The starting design is a 64-residue minibinder that lays one strand alongside a strand of Elongin-B and rests its second helix on the neighbouring surface. Every structure here is modelled, and every verdict on binding comes from a predicted score rather than a measurement.

Target: MDVFLMIRRKKLTIFTDAKDTTTVLELKKMIEGILKVPPASQMLFNKDSQLMEDETTLAEYGLTSATAKAQCPAPIGLALRKDNGEFEALDLTPYSSPPDLPDVMKSQETNGQEQMDQH

Starting binder: DDDDDDDDLRGIPYAEVEEVDGEYYVKLYVSRGFSEKRLRNILIMFRSFLRIYKLAKAPIIIKQ

Modelled complex:
């Protein structure tokens, strides 16, 4: 059954489909074709930030056609091996705020502090 | 060991989000060789990505 994925690393998002029987290693080979990074230099993480094991299928991580649709693709985090041989930290840029929101108005409204007596 | 069946891996679409002066913009890379069905699914996923990560107002650049 087809599952749809967003493979994310920092600023990059790869859009792809796979089968629920696809192994994590097979995904890493697909990413190798795009990024030219061998699977041994890749770590993949599911939505719960659990490291995904090469021999395990996507279905075993709960990725099915019912949960990973094109309209709602499943996120998979990607961390790559650095030049020093160690893996980078998983860094998914959250983009949680709208780009046009004034930063100075958002959190600074509380500098008055009179509402802190809520208990 | 070279398997031509895997040529489609090199055409997989992706997006890059850039931040310039605190503003996000999004580059979507697609191939002219994608079938209409594949492109439709890519655009559906991309739209969902923009919604999930609240990038719907960001300028979008299509790269081919």
């Amino acid at each position: 059954m087809d599952v749809f994925l967003m493979i994310r690393r920092k600023k990059l998002t790869i859009f792809t489909d796979a089968k629920d029987t696809t192994t994590v290693l097979e995904l890493k080979k697909m990413i190798e074709g795009i990024l030219k990074v061998p699977p041994a230099s890749q770590m993949l993480f599911n939505k719960d930030s659990q490291l995904m094991e090469d021999e395990t299928t996507l279905a075993e991580y709960g990725l099915t056609s019912a949960t990973a649709k094109a309209q709602c693709p499943a996120p998979i985090g990607l961390a790559l091996r650095k030049d020093n041989g160690e893996f980078e930290a998983l860094d998914l840029t959250p983009y949680s705020s709208p780009p046009d929101l004034p930063d100075v108005m958002k959190s600074q409204e509380t500098n008055g502090q009179e509402q802190m007596d809520q208990h | 060991d070279d398997d031509d069946d895997d040529d489609d891996l090199r055409g997989i679409p992706y997006a890059e989000v850039e931040e310039v002066d605190g503003e996000y913009y999004v580059k979507l890379y697609v191939s002219r060789g994608f079938s209409e069905k594949r492109l439709r699914n890519i655009l559906i996923m991309f739209r969902s990505f923009l919604r999930i990560y609240k990038l719907a107002k960001a300028p979008i650049i299509i790269k081919q």

Binder P13, A15 and V17 form backbone hydrogen bonds with target F15, T13 and K11, respectively. From the helix, binder M45, F46 and F49 gather around target F15. Each variant is compared with the reference, the best design so far.

## Variant 1

Q: Binder M45 nestles against target F4, F15, A70 and P73, while K54 grazes target P98. What do M45Q and K54E do?

A: The variant is far inferior by the score and has no reliable pose. Polar glutamine probably suits that hydrophobic pocket poorly, though K54E may contribute.

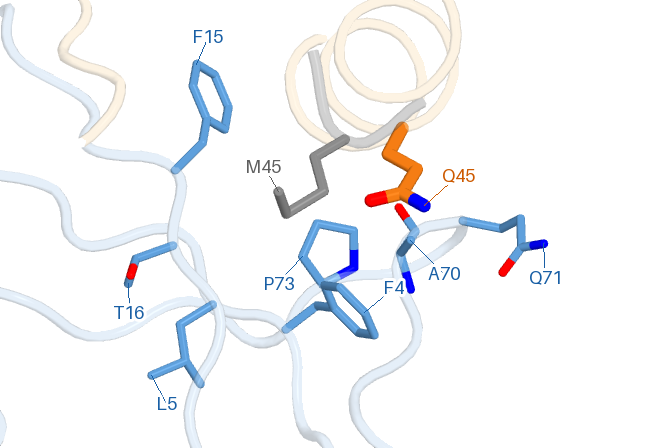
M45Q overlaid on the reference pose near target F4, F15, A70 and P73, with old side chains gray, new ones orange and target residues blue. Throughout, dashed lines are the polar contacts of just the one model drawn; the text follows the consensus of the predictions, so the two can differ.

## Variant 2

Q: Binder Y24 touches target P99, and Y53 lies against target M6, R8 and Y95, hydrogen-bonding to R8. How do Y24D and Y53E fare?

A: They outperform in silico and are carried forward. The pose shifts: D24 hydrogen-bonds to target S96, E53 forms a salt bridge with target R8, and binder E19 gains one with target K11. Binder R51 loses its bond to target Q71. The new polar pairings plausibly help, but neither mutation is isolated.

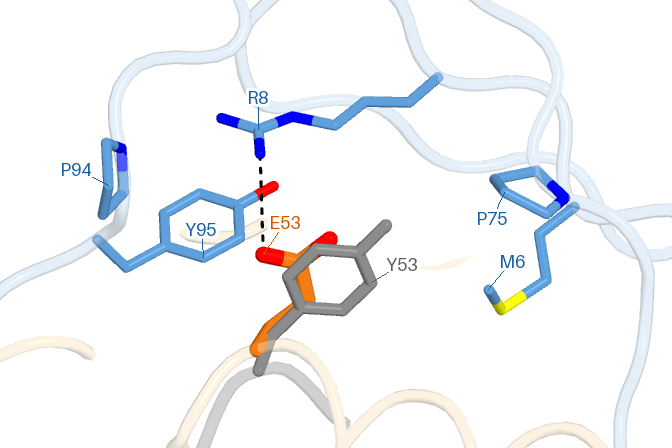
Y53E beside target M6, R8 and Y95.

## Variant 3

Q: Binder E53 pairs with target R8, L55 leans on target Y95, and D5 and L9 lack steady contacts. What follows from D5N, L9N, E53A and L55S?

A: The predicted effect is strongly negative, leaving the placement uncertain. Shortening both 53 and 55 may strip the packing from target Y95.

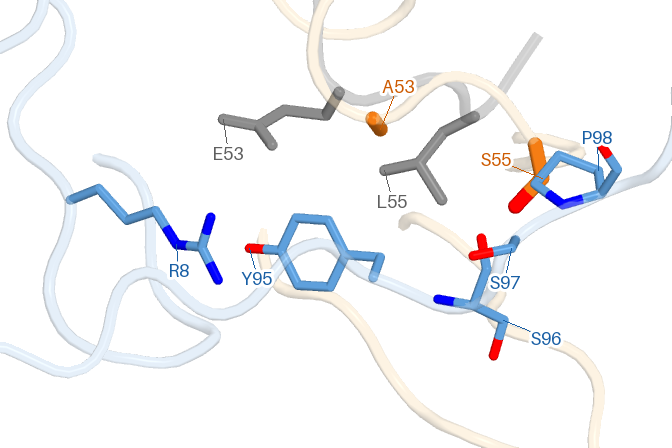
E53A and L55S overlaid on the reference pose near target R8 and Y95.

## Variant 4

Q: Binder A15 pairs with target T13, E16 brushes target K11 and L12, E19 bridges to K11, and L9 has no steady partner. What about L9M, A15N, E16K and E19R?

A: This set underperforms badly in silico, with no dependable pose. Added positive charges could repel target K11, and asparagine may fit poorly beside target F15.

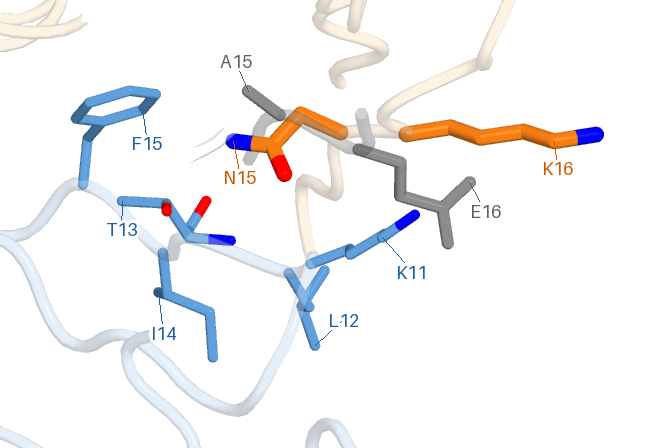
A15N and E16K overlaid on the reference pose along target K11 to F15.

## Variant 5

Q: Binder A15 also touches target F15, I52 skims target M6, L55 meets target Y95, and D5 lacks a steady contact. How do D5H, A15I, I52G and L55W compare?

A: They are predicted to weaken binding sharply, and no trustworthy complex emerges. Isoleucine might crowd the strand pairing, or glycine loosen the helix.

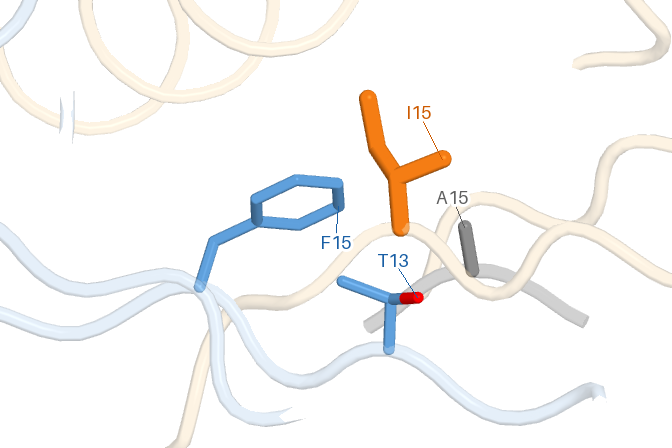
A15I overlaid on the reference pose beside target T13 and F15.

## Variant 6

Q: Binder V17 contacts target K11 and Y95, E19 bridges to K11, and L28 and N41 touch target F15 and F4, respectively. What comes of V17A, E19D, L28Y and N41D?

A: By the score, the result is far inferior, and its pose is unresolved. Several contact residues change together, so the cause remains open.

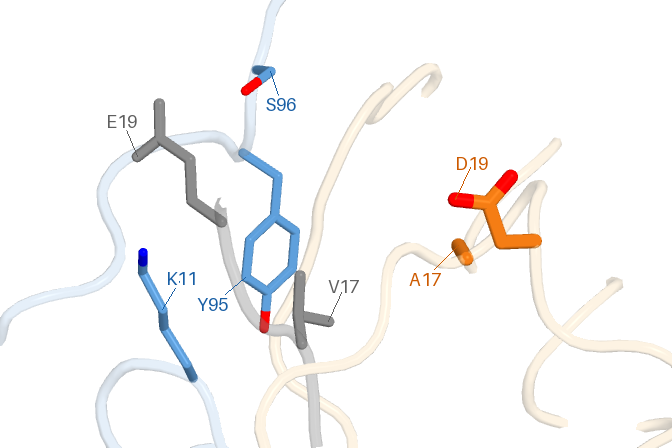
E19D and V17A overlaid on the reference pose near target K11 and Y95.

## Variant 7

Q: Binder E53 has its salt bridge to target R8 and touches target Y95. What does E53N do alone?

A: The score is essentially unchanged, so the reference stays. N53 keeps the Y95 contact without the bridge, suggesting that this charge pair is dispensable.

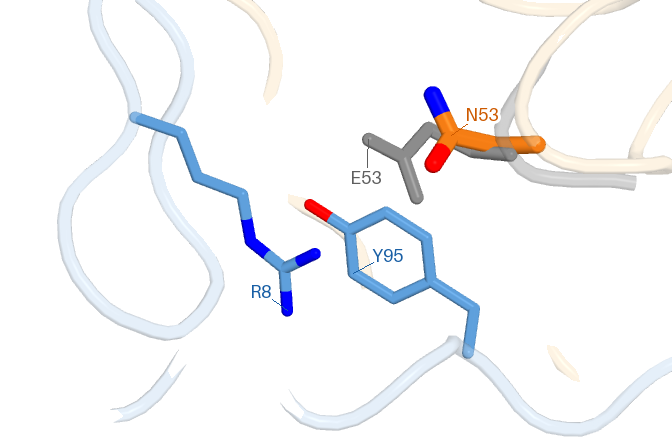
E53N beside target R8 and Y95.

## Variant 8

Q: Binder I12 touches target M30 and I34, I44 touches target A70 and Q71, E53 bridges to target R8, and A56 has no steady partner. How do I12L, I44R, E53N and A56E fare?

A: The variant is superior by the score and becomes the reference. L12 lies against target I14, T16 and I34, R44 keeps A70, N53 keeps target Y95, and E56 stays free. Binder M45 gains a backbone bond to target A70, while binder E19 loses its bridge. Leucine's fit along the target strand may help, but the credit cannot be divided.

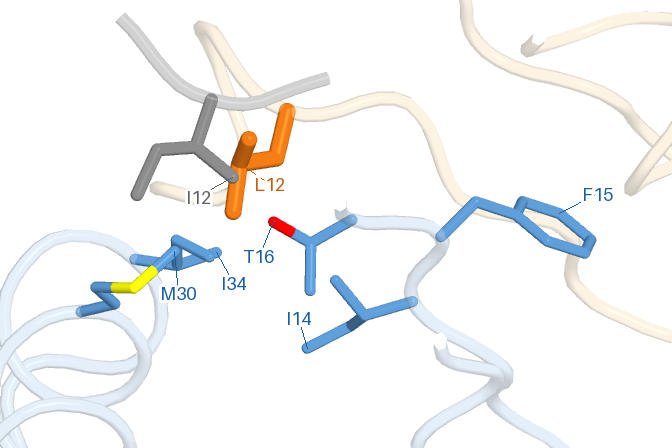
I12L among target I14, T16, M30 and I34.

## Variant 9

Q: Binder A15 and F46 both contact target F15, E19 now only grazes target K11, and A58 lacks steady contact. What happens with A15M, E19H, F46R and A58M?

A: The predicted effect is heavily negative, with no credible placement. Extra bulk at 15 or a charge at 46 could disrupt the packing around target F15.

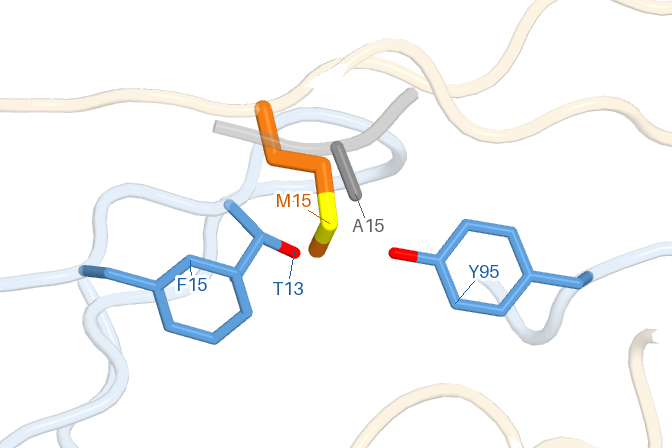
A15M overlaid on the reference pose near target T13, F15 and Y95.

## Variant 10

Q: Binder V26, in the second strand, has no steady target contact. What does V26A do?

A: It underperforms by a wide margin in silico. A26 makes no steady contact either, yet binder V17 loses its backbone bond to target K11. Valine probably supports the binder's sheet from within.

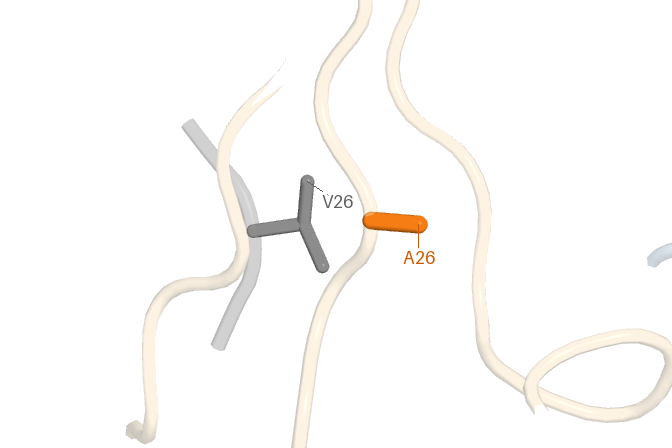
V26A, with no target residue close enough to draw.

## Variant 11

Q: Binder D1, at the chain's tip, also lacks a steady partner. What about D1G?

A: It is predicted to strengthen binding and joins the reference. G1 gains no steady contact, so the interface offers no explanation.

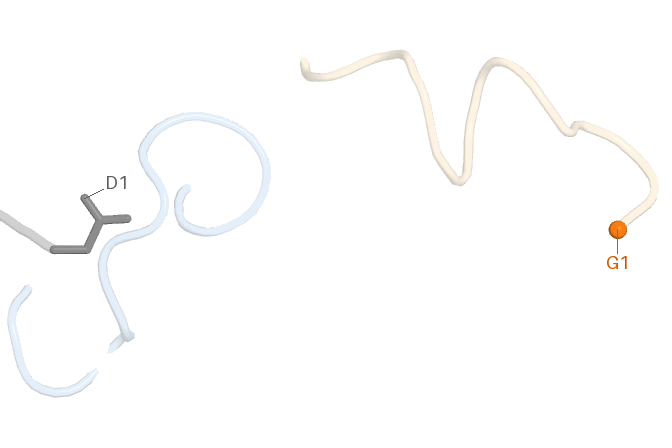
D1G, with the old binder overlaid on the new pose and no target residue nearby.

## Variant 12

Q: With G1 in place, how does V26A fare, again replacing a valine without steady target contact?

A: It is far inferior by the score. Binder V17 again loses its bond, and binder F49 parts from target M6, reinforcing the case for a structural role.

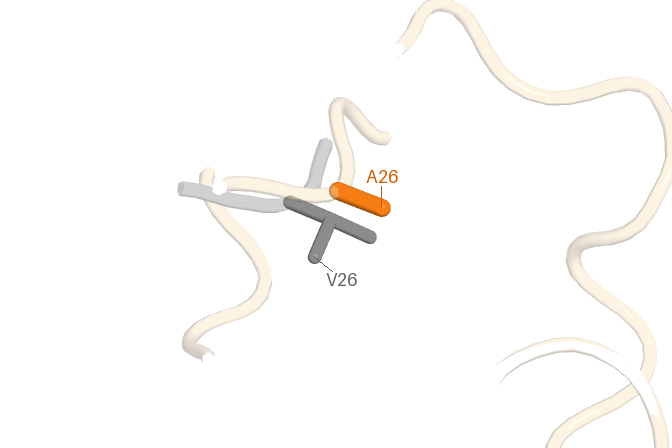
V26A, with no target residue in drawing range.

## Variant 13

Q: Binder P13 and V17 pair with the target strand, N41 touches target F4 and A70, and L55 touches target Y95. What do P13L, V17Y, N41G and L55E bring?

A: They bring a large predicted weakening of binding and no settled pose. Tyrosine may be too bulky at 17, though any of the others could contribute.

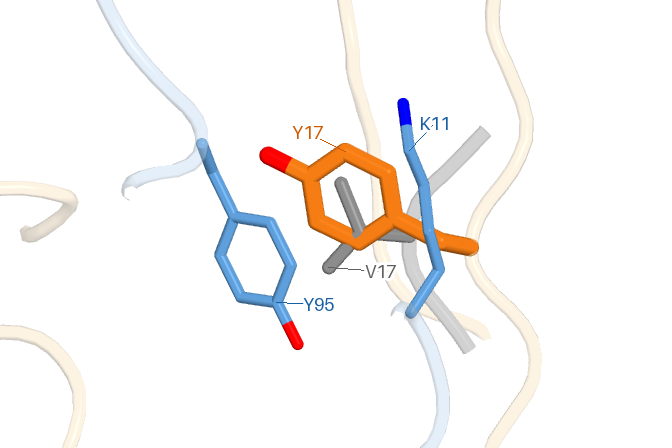
V17Y overlaid on the reference pose beside target K11 and Y95.

## Variant 14

Q: Binder V17 contacts target K11 and Y95, while S48 bonds to the backbone of target Q71 and touches target P73. How do V17L and S48D compare?

A: The pair greatly underperforms in silico. L17 keeps its partners, whereas D48 stays against Q71 and P73 but loses the hydrogen bond. Aspartate cannot donate as serine's hydroxyl does, making it the likelier, though unproven, cause.

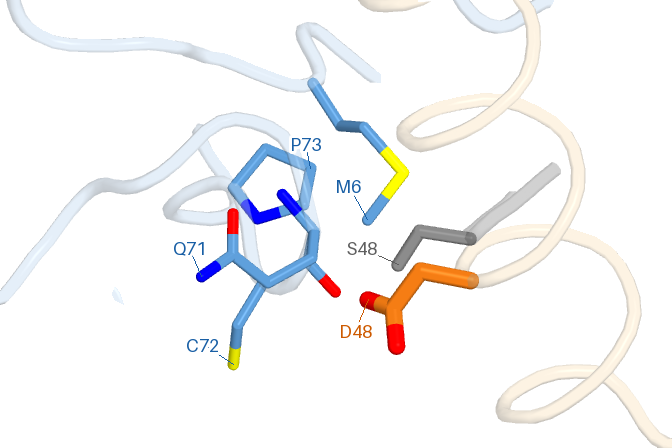
S48D beside target Q71, C72 and P73.

## Variant 15

Q: Binder P59 sits in a loop without steady target contact. What does P59A do?

A: The predicted effect is negligible, and the mutation is not kept. A59 stays free, and binder S48 loses its packing against target P73, apparently at little cost.

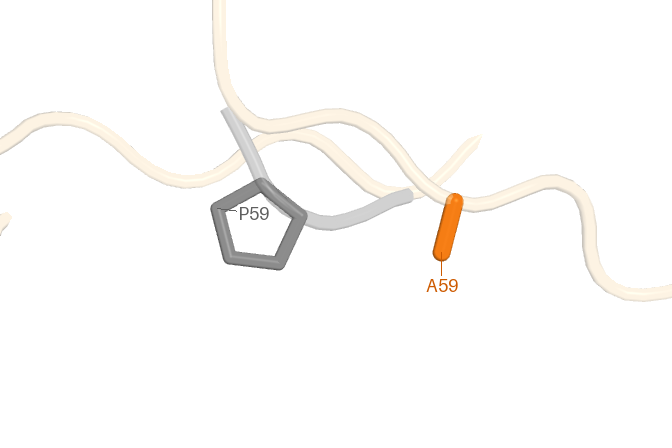
P59A, with the old binder overlaid on the new pose and no target residue nearby.

## Variant 16

Q: Binder Y14 covers target L12 and I14, M45 fills its pocket, S48 bonds to target Q71, and K54 touches target P99. What follows from Y14H, M45R, S48P and K54F?

A: The predicted effect is severely negative, and the docking is unreliable. Arginine would put charge in a hydrophobic pocket, and proline could distort the helix.

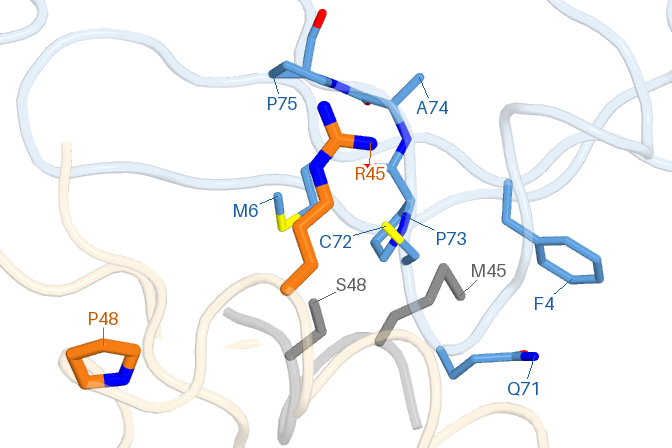
M45R and S48P overlaid on the reference pose near target F4, Q71 and P73.

## Variant 17

Q: Binder R44 rests on target A70. How does R44K fare?

A: It performs about equally in silico, so R44 stays. Lysine keeps the contact, presumably through a similar aliphatic stem.

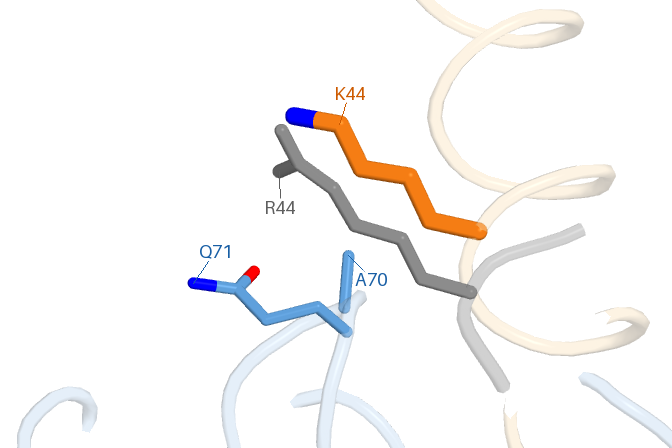
R44K beside target A70 and Q71.

## Variant 18

Q: Binder E19 has only a glancing contact with target K11. What does E19D do?

A: Predicted binding hardly moves, and E19 is retained. D19 also just brushes K11, so there seems little to lose by shortening it.

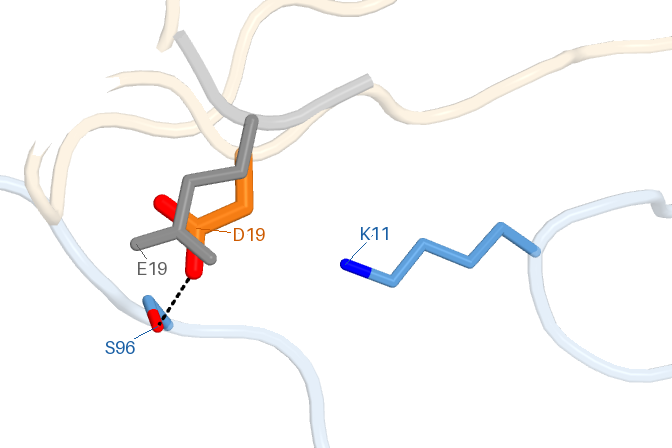
E19D near target K11 and S96.

## What the target favors

The best design is variant 11, carrying D1G, I12L, Y24D, I44R, Y53N and A56E. It is far superior to the start by the score, and its interface is modelled with confidence.

Final binder: GDDDDDDDLRGLPYAEVEEVDGEDYVKLYVSRGFSEKRLRNILRMFRSFLRINKLEKAPIIIKQ

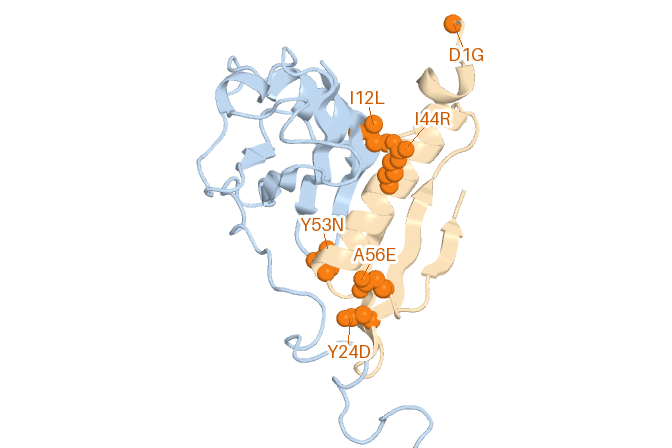
The final complex, with the target pale blue, the binder pale orange and side chains that differ from the start as orange spheres.

The predictions favor backbone pairing through binder P13, A15 and V17, with a small side chain at 15 and hydrophobic L12 and Y14 against target I14. They favor nonpolar binder L28, M45, F46 and F49 around target F15, a hydrogen-bond donor at 48 for target Q71, and packing from 17, 53 and 55 on target Y95. Salt bridges to target R8 and K11 appear optional, and binder position 44 accepts arginine or lysine.

They argue against shrinking binder V26, despite its lack of steady target contact. More tentatively, since these mutations came in groups, they disfavor bulk at 15, polar or charged residues at 45 and 46, and aspartate or proline at 48.